# Design review: a minibinder against a Pseudonocardiaceae polyketide cyclase

Target, a polyketide cyclase from Pseudonocardiaceae or one domain of it: MALSPKYSVYHSAVLDADPDEVWAKVRDMMVLLDIVFGEGIENAHWTHGGSAKKVPSTFEFTLLPNHDLAREEVVGRSETDRSLTYRSVAQVLFIVDYVATYRVRPVTNEPGRSFIDWEREFRVVPGAPAGFLDDLEALFAQEIASVKGHFAA

Starting minibinder, 91 residues: MRRRKTERERRAFRRAYREAMAALSDPQKFFRAVARHPGALALFMTRRDRRRLNKALLALFLATTDEERREAVRALVRLIERALRRERAQR

Predicted complex (target, then binder):
């Protein structure tokens, strides 16, 4: 079974909250999932004894529109760098080998604001519908926009 | 605490609105127009409507039938039209 090349997707935003305020929320993947997906998913929870404090920790959630199960794992978290790396443990949709990292940094000349970046790498399995990669990139763009909106209100 | 939007933000919203509505006849193009950066349509959405937006966008992204696509598009249009009413009310 032939896979696509590895794709890299990057998004970033300036947030209207200081880095500690942002990190206190997004360091917990269950909180981030709620911010990003909200009513679009259900039953987001830690599995196999995982938690917001433990690394590694597995978690899962159900995409409500199609009832697909996403199973993922936090594989790294740095409190010093305010960064978190997570991966999928199984195929989700047409995506395999998914690894993502987000990081919250200060905007040093604008106290009370933050910069978040979010990079993702993955491959796409055969059979993905035409335009899937472009649609997925757009969905990821909306996800960072949701984070920005959360801290703007 | 909601702050009043700047004129630059209002222009970004109106541009995003026009782009989305121009793409309405093609669900895939409509999806991208709504989901694409910088999320300008959401500038005039409540937190609750933002959550509904995310659900409807996922529904459109994952849709496999024309009925599912139409339903998701209708949900998105309702949210966008509510946002437009809010944008106009803040003039």
């Amino acid at each position: 079974m032939a896979l696509s090349p590895k794709y890299s997707v990057y998004h970033s935003a300036v947030l209207d909250a200081d880095p500690d305020e942002v990190w206190a929320k997004v360091r917990d993947m269950m909180v981030l999932l709620d911010i990003v997906f909200g009513e679009g998913i259900e039953n987001a929870h830690w599995t196999h004894g995982g938690s917001a404090k433990k690394v590694p920790s597995t978690f899962e959630f159900t995409l409500l529109p199609n009832h697909d199960l996403a199973r993922e794992e936090v594989v790294g978290r740095s409190e010093t760098d305010r960064s978190l790396t997570y991966r999928s443990v199984a195929q989700v949709l047409f995506i395999v080998d998914y690894v993502a990292t987000y990081r919250v940094r200060p905007v040093t000349n604008e106290p009370g604001r933050s910069f978040i970046d979010w990079e993702r790498e993955f491959r796409v399995v055969p059979g993905a519908p035409a335009g899937f990669l472009d649609d997925l990139e757009a969905l990821f763009a909306q996800e960072i926009a949701s984070v920005k909106g959360h801290f703007a209100a | 605490m909601r702050r009043r939007k700047t004129e630059r933000e209002r222009r970004a919203f109106r541009r995003a609105y026009r782009e989305a509505m121009a793409a309405l006849s093609d669900p895939q193009k409509f999806f991208r127009a709504v989901a694409r950066h910088p999320g300008a349509l959401a500038l005039f959405m409540t937190r609750r409507d933002r959550r509904r937006l995310n659900k409807a966008l996922l529904a459109l992204f994952l849709a496999t039938t024309d009925e599912e696509r139409r339903e998701a598009v209708r949900a998105l249009v309702r949210l966008i039209e509510r946002a437009l009413r809010r944008e106009r009310a803040q003039r």

The site on the target combines a hydrophobic patch, including Phe37, Leu63, Leu93, Phe132, Leu136 and Leu139, with the acidic residues Asp34, Glu39 and Asp135. In the starting binder, helix 4 sets Leu58, Phe61 and Leu62 against the patch, while Arg51, Asn54 and Lys55 meet the target stretch from Asp34 to Gly40. Binder helix 2 brings Gln28, Phe31 and Arg32 up to target Asp135.

All structures and outcomes here are computed predictions, untested by experiment. Each trial mutates the baseline, meaning the best design so far, and is judged against it.

## Helix 4 and its neighbours on helix 2

Trial 1 changes binder Arg50 to Lys, and the predicted outcome is no real change in binding. The arginine has no stable contact with the target, and the lysine only grazes target Gly149. The mutation keeps the positive charge at a peripheral position, and the starting design remains the baseline.

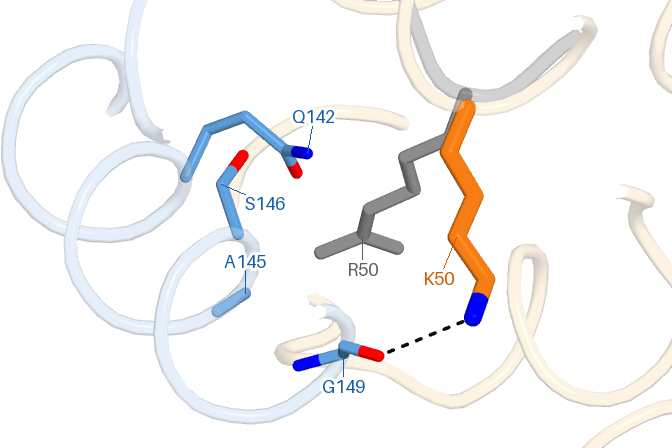
Binder Arg50 to Lys, with the old side chain in gray, the new one in orange, and target Gln142, Ala145, Ser146 and Gly149 in blue. Throughout, dashed lines are the polar contacts of just the one model drawn; the description keeps to bonds found in a majority of the models.

In trial 2, the binder bearing Arg51 to Ala is predicted to hold the target less well than the baseline. Arg51 forms a salt bridge with target Asp34 and rests against target Gly38, whereas alanine only lies against target Glu39. A methyl group cannot replace the charge pair, which probably explains the loss, and Arg51 stays.

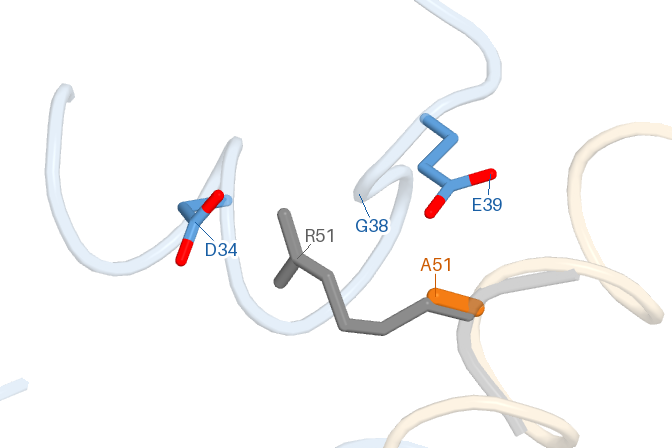
Binder Arg51 to Ala, with target Asp34, Gly38 and Glu39.

Trial 3 combines Ala35 to Ile with Leu58 to Ala, and the pair seems strongly unfavorable to modelled binding. Binder Leu58 sits against target Phe37, Gly40 and Leu63, but alanine only brushes target Leu64. Binder Ile35 still meets target Ala138 but lacks the backbone hydrogen bond to target Gln142, and binder Gln28 and Arg32 lose their bonds to the target backbone. Lost hydrophobic packing, a disturbed helix 2 or both could be responsible. Neither mutation is kept.

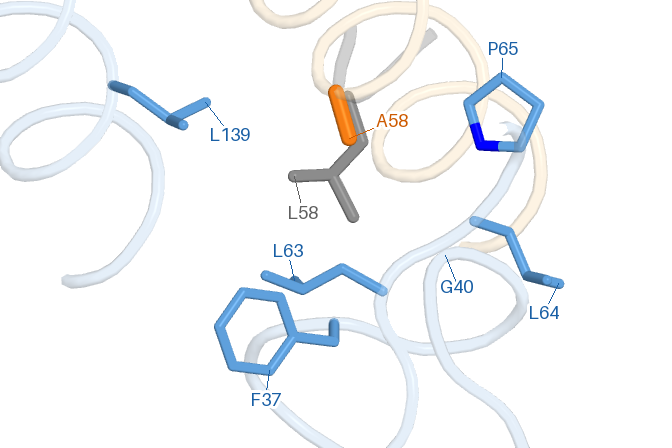
Binder Leu58 to Ala, with target Phe37, Gly40, Leu63 and Leu64.

Trial 4 evaluates Lys55 to Arg, which neither helps nor hurts predicted binding. Both long, positive side chains lie along target Glu39 and Gly40. Binder Arg36 gains a salt bridge with target Glu137, and binder Asn54 reaches target Phe37, but these additions bring no clear benefit and the baseline stands.

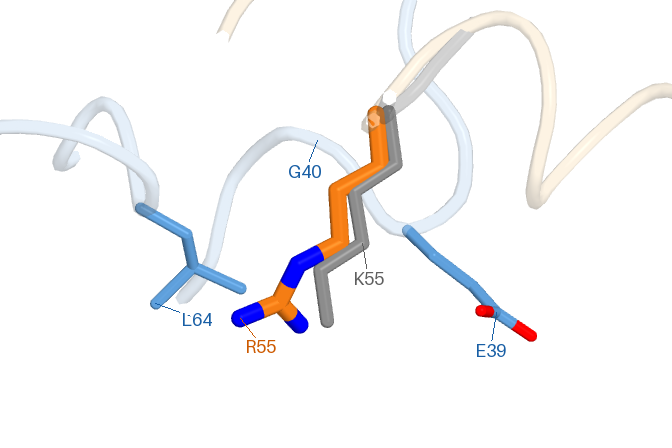
Binder Lys55 to Arg, with target Glu39, Gly40 and Leu64.

My read on trial 5, Arg32 to Tyr with Arg51 to Val, is probably a large loss in predicted affinity. In the baseline, these arginines form salt bridges with target Asp135 and Asp34 respectively, and Arg32 also bonds to the backbone of target Gly131. The variant cannot be placed reliably on the target, so its contacts are unknown. Removing a charge pair from each helix is a plausible cause, and both arginines stay.

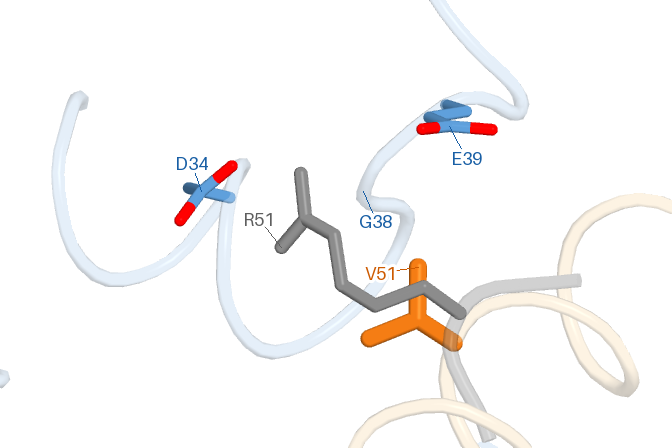
Binder Arg51 to Val, with target Asp34, Gly38 and Glu39.

In trial 6, the computed outcome of Leu58 to Asp is a large loss of binding. Again there is no trustworthy bound arrangement to inspect. The leucine's usual neighbours include target Phe37 and Leu63, and a carboxylate there would likely have to shed water without gaining a charged partner. As a single mutation, it shows that position 58 matters in its own right. The leucine is retained.

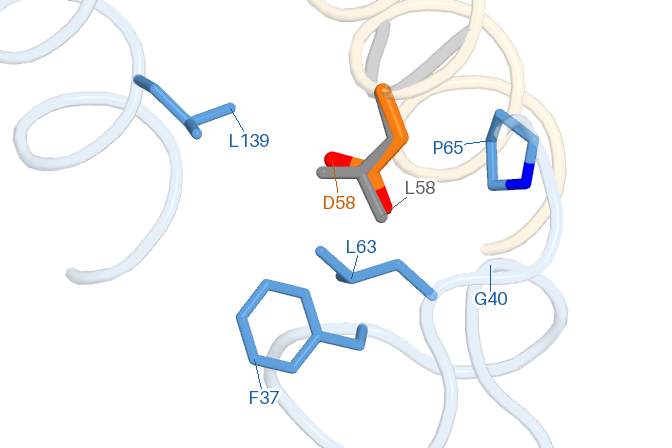
Binder Leu58 to Asp, overlaid on the baseline's pose, with target Phe37, Gly40, Leu63, Pro65 and Leu139.

In trial 7, the binder bearing Arg47 to Lys is expected to bind about as well as the baseline. Neither side chain keeps a lasting contact with the target, and the charge is the same, so there is little to gain or lose. The mutation is not adopted.

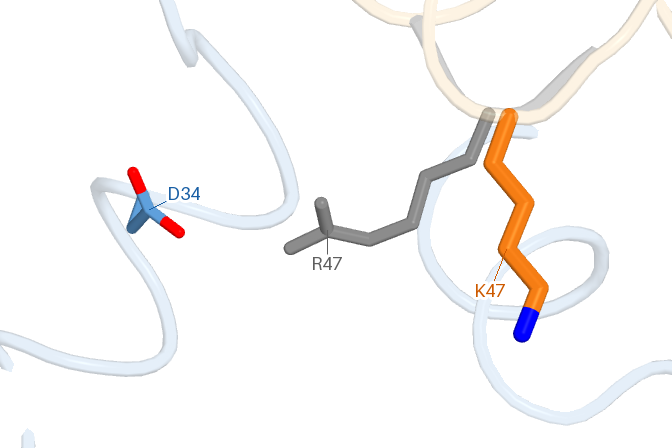
Binder Arg47 to Lys, with target Asp34.

## Target Asp135 and the hydrophobic patch

Trial 8 places Gln28 to Asp and Leu58 to Phe in the baseline, and together they seem inconsequential for predicted binding. Asp28 gives up the glutamine's hydrogen bonds to target Ala130 and Asp135. Phe58 keeps the leucine's partners and adds target Leu139, although binder Phe61 and Leu62 lose contact with target Leu93 and Pro65 respectively. The patch appears to accept a larger nonpolar group, but a gain at one position could be masking a loss at the other. Neither is carried forward.

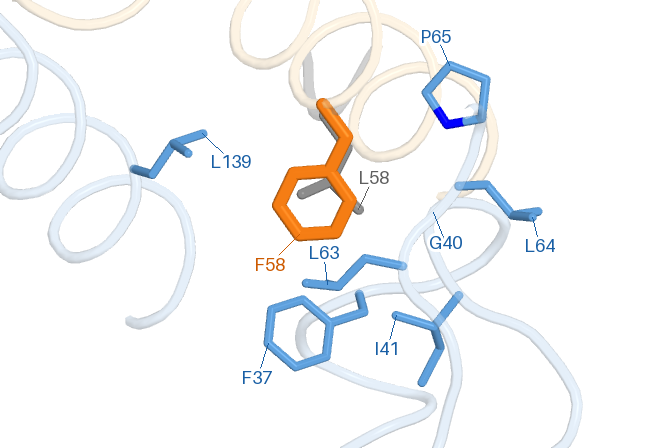
Binder Leu58 to Phe, with target Phe37, Gly40, Leu63 and Leu139.

Trial 9 tests Phe31 to Asp with Arg50 to Asp, which together hurt computed binding badly. Binder Phe31 leans on target Asp135 and Leu139, while Asp31 only skims target Asp135 and Ala138. Position 50 has no stable contact before or after. Binder Arg32 also loses its salt bridge to target Asp135 and its bond to target Gly131. Repulsion between Asp31 and the target's aspartate is a reasonable inference, though the charge reversal at position 50 may contribute. Both are dropped.

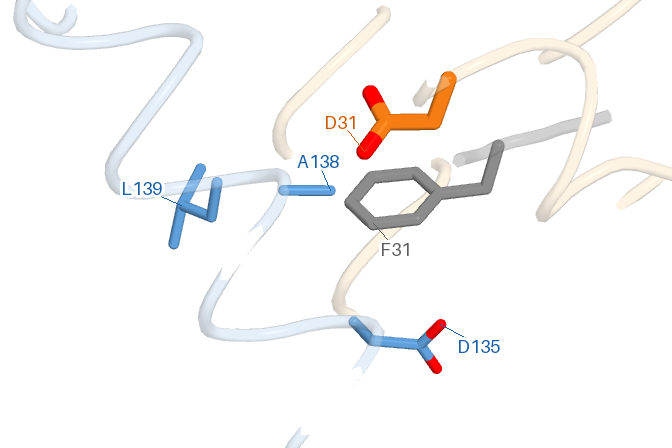
Binder Phe31 to Asp, with target Asp135, Ala138 and Leu139.

My read on trial 10, Gln28 to Arg with Leu53 to Glu, is probably a gain in predicted affinity. Arg28 keeps the hydrogen bond to the backbone of target Ala130 and turns the bond with target Asp135 into a salt bridge. Leu53 only grazes target Gln142, and Glu53 has no stable partner.

Elsewhere, binder Val34 gains a backbone hydrogen bond with target Gln142, binder Pro38 meets target Ala141, and binder Asn54 meets target Phe37. Binder Phe31 and Leu58 lose touch with target Leu139 and Leu63 respectively. The new charge pair is an attractive explanation, but neither mutation is tested alone. Both enter the new baseline.

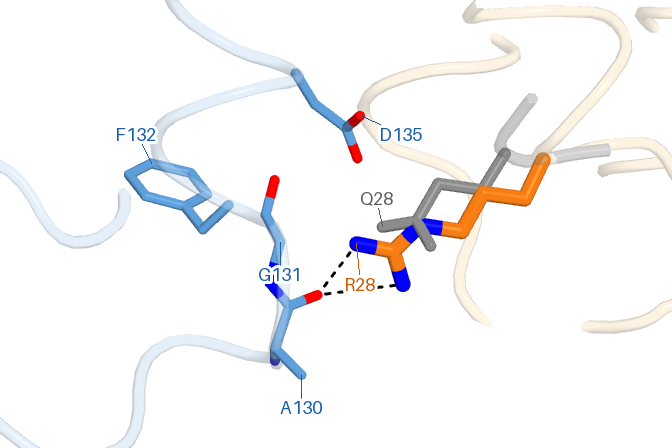
Binder Gln28 to Arg, with target Ala130, Gly131, Phe132 and Asp135.

Trial 11 pairs Arg51 to Asp with Leu58 to Ile, and the predicted outcome is a large loss of binding. Asp51 lies against target Gly38 and Glu39 and forfeits the salt bridge with target Asp34, although binder Arg47 picks one up. Ile58 keeps target Gly40 and trades target Pro65 for Phe37. A negative charge beside an acidic stretch probably does harm, but the branching of isoleucine could also cost something. The baseline is unchanged.

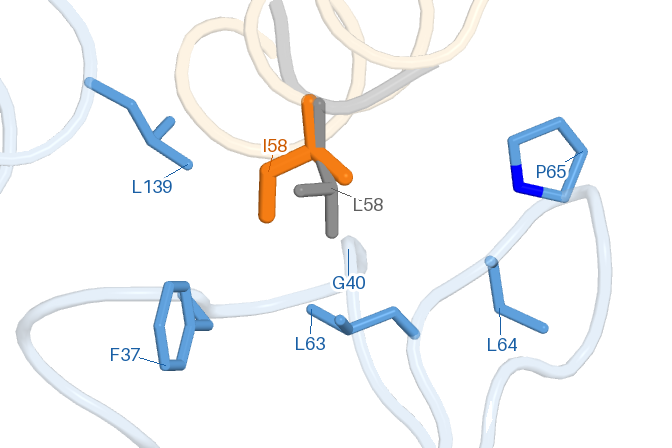
Binder Leu58 to Ile, with target Phe37, Gly40, Leu63 and Pro65.

In trial 12, the binder bearing Phe31 to His is predicted to hold the target better than the baseline. Phenylalanine presses on target Asp135, whereas histidine makes only light contact with it. Binder Leu58 gains target Phe37 and Leu139, while binder Arg28, Val34 and Ala35 lose contacts with target Ala130, Gln142 and Ala138 respectively.

These contacts do not clearly explain the gain. A smaller, polar ring may suit the acidic neighbourhood without bringing the negative charge of the aspartate tried earlier. His31 joins Arg28 and Glu53 in the baseline.

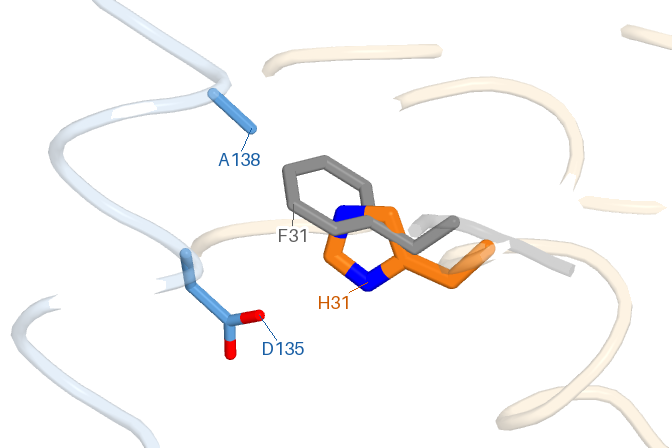
Binder Phe31 to His, with target Asp135 and Ala138.

## Helix 4 along target Asp34 to Gly40

Trial 13 introduces Arg3 to Met and Arg51 to Val, a combination that seems strongly unfavorable to modelled binding. Binder Arg3, in a loop, only brushes target Ala153, and methionine makes no stable contact. Val51 loses the salt bridge with target Asp34, the packing on target Gly38 and the backbone hydrogen bond that this baseline makes with target Glu39. Position 51 is the likelier cause, given the alanine result, though valine is not isolated here. Neither mutation is kept.

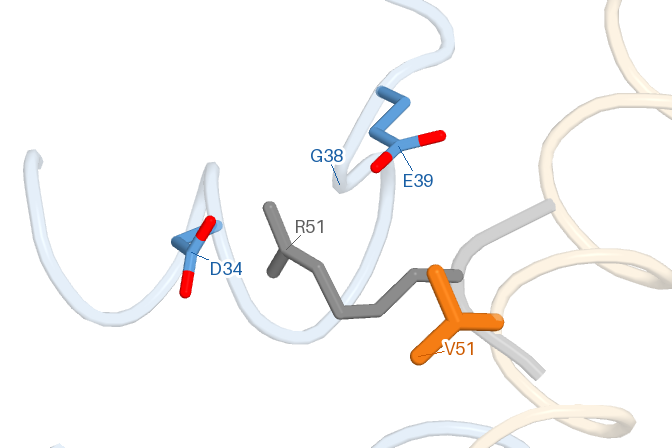
Binder Arg51 to Val, with target Asp34, Gly38 and Glu39.

Trial 14 evaluates Leu58 to Lys, which hurts predicted binding. In this baseline the leucine contacts target Phe37, Gly40, Pro65 and Leu139, of which lysine retains only Phe37 and Leu139. Binder Leu62 also loses target Leu63, while gaining a backbone hydrogen bond with target Asn66. Lysine's carbon chain may partly stand in for leucine, but its charged tip probably fits the nonpolar surroundings poorly. Leu58 stays.

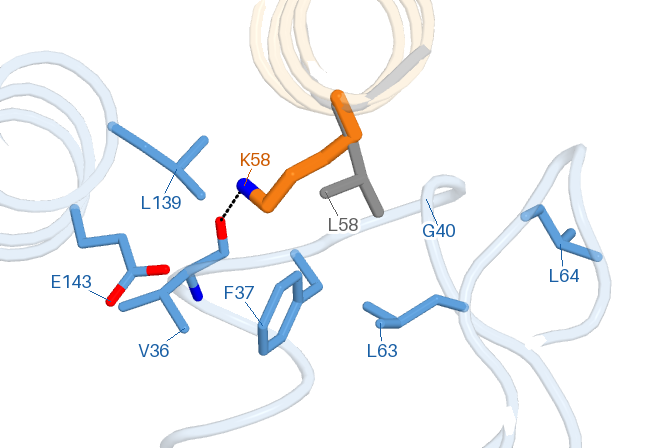
Binder Leu58 to Lys, with target Phe37, Gly40, Leu139 and Glu143.

My read on trial 15, Leu58 to Tyr, is probably a loss in computed affinity. The ring sits against target Phe37 and Leu139 and adds a hydrogen bond to target Glu143, but gives up target Gly40 and Pro65. Binder Phe61 loses target Leu93, and binder Leu62 loses target Leu63 and Asn66. The new bond apparently fails to repay the disturbed packing, and tyrosine is dropped. Since phenylalanine is tolerated in trial 8, the hydroxyl may matter more than the bulk, although that trial has a different baseline and a second mutation.

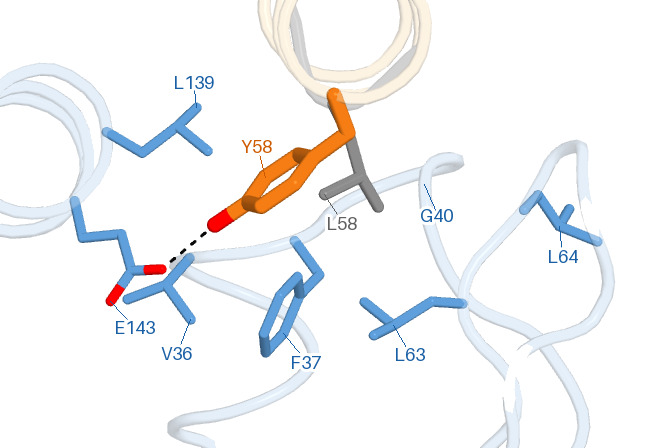
Binder Leu58 to Tyr, with target Phe37, Leu63, Leu139 and Glu143.

In trial 16, the predicted outcome of Arg52 to Leu is no real change in binding. The arginine hardly reaches target Glu39, whereas leucine rests against it, and binder Arg51 gains a salt bridge to the same glutamate. Position 52 appears not to need its positive charge, but with no clear benefit the baseline stands.

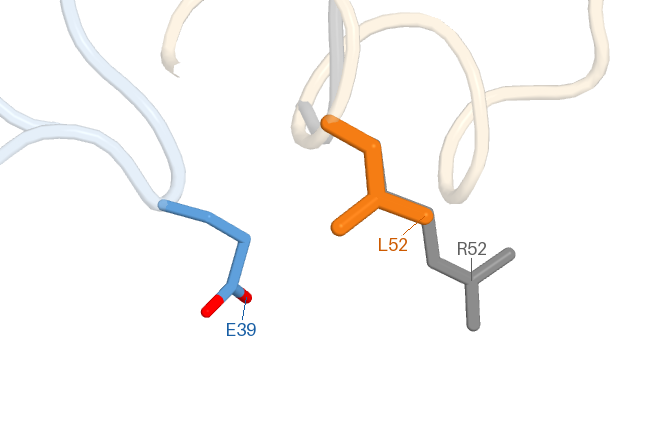
Binder Arg52 to Leu, with target Glu39.

In trial 17, the binder bearing Arg51 to Leu and Arg52 to Glu is predicted to bind far worse than the baseline. Leu51 only skims target Asp34 and Gly38, with no salt bridge, and Glu52 puts a negative charge close to target Glu39. Lost attraction and added repulsion probably compound each other, though their shares cannot be separated. Both are discarded.

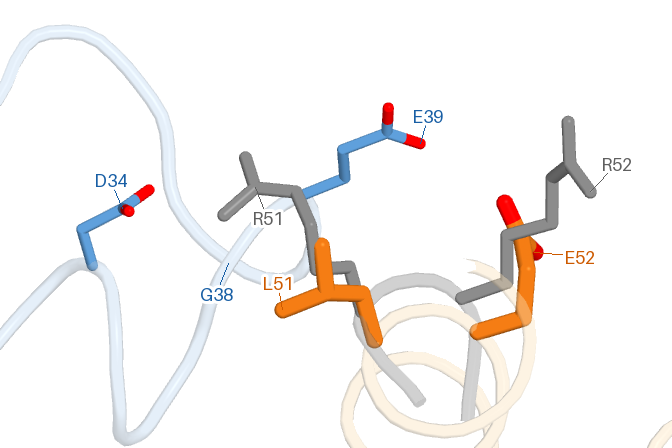
Binder Arg51 to Leu and Arg52 to Glu, with target Asp34, Gly38 and Glu39.

## The whole interface

The best design comes from trial 12 and carries Gln28 to Arg, Phe31 to His and Leu53 to Glu. It is predicted to bind far better than the starting design, and its interface is modelled with confidence.

Final sequence: MRRRKTERERRAFRRAYREAMAALSDPRKFHRAVARHPGALALFMTRRDRRRENKALLALFLATTDEERREAVRALVRLIERALRRERAQR

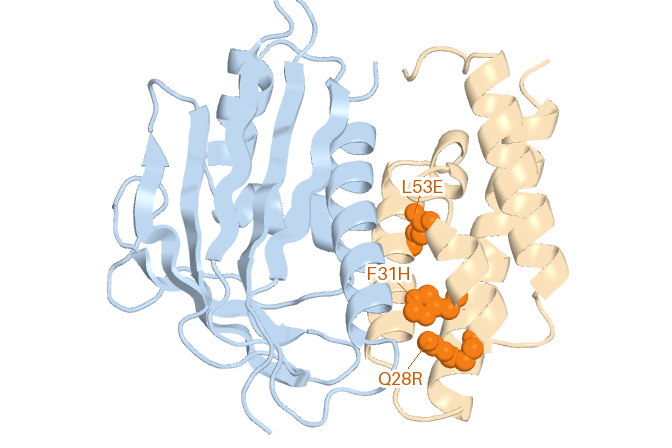
The final complex, with the target in pale blue, the binder in pale orange and the side chains that differ from the start as orange spheres.

The predictions favor a nonpolar face on binder helix 4, with Leu58, Phe61 and Leu62 covering the target's hydrophobic patch. Leucine suits position 58 and phenylalanine may be acceptable, while aspartate, lysine and tyrosine each weaken predicted binding. Binder Asn54 adds hydrogen bonds to target Ser146 and the backbone of target Ile35 and Val36. Binder positions 54, 61 and 62 are never mutated, so the case for keeping them rests on contacts alone.

Around the patch, the predictions favor positive side chains facing the target's acids. Binder Arg51 pairs with target Asp34, and every variant that replaces it fares worse. Near target Asp135, the favored combination is binder His31 with Arg28, although the arginine's benefit is seen only together with Glu53. Binder positions 47, 50 and 55 accept either lysine or arginine, and position 52 accepts leucine. The changes to avoid are removing Arg51, putting charged or polar groups at position 58 and, on the evidence of paired mutations, placing acidic side chains at binder positions 31, 51 or 52, beside the target's own carboxylates.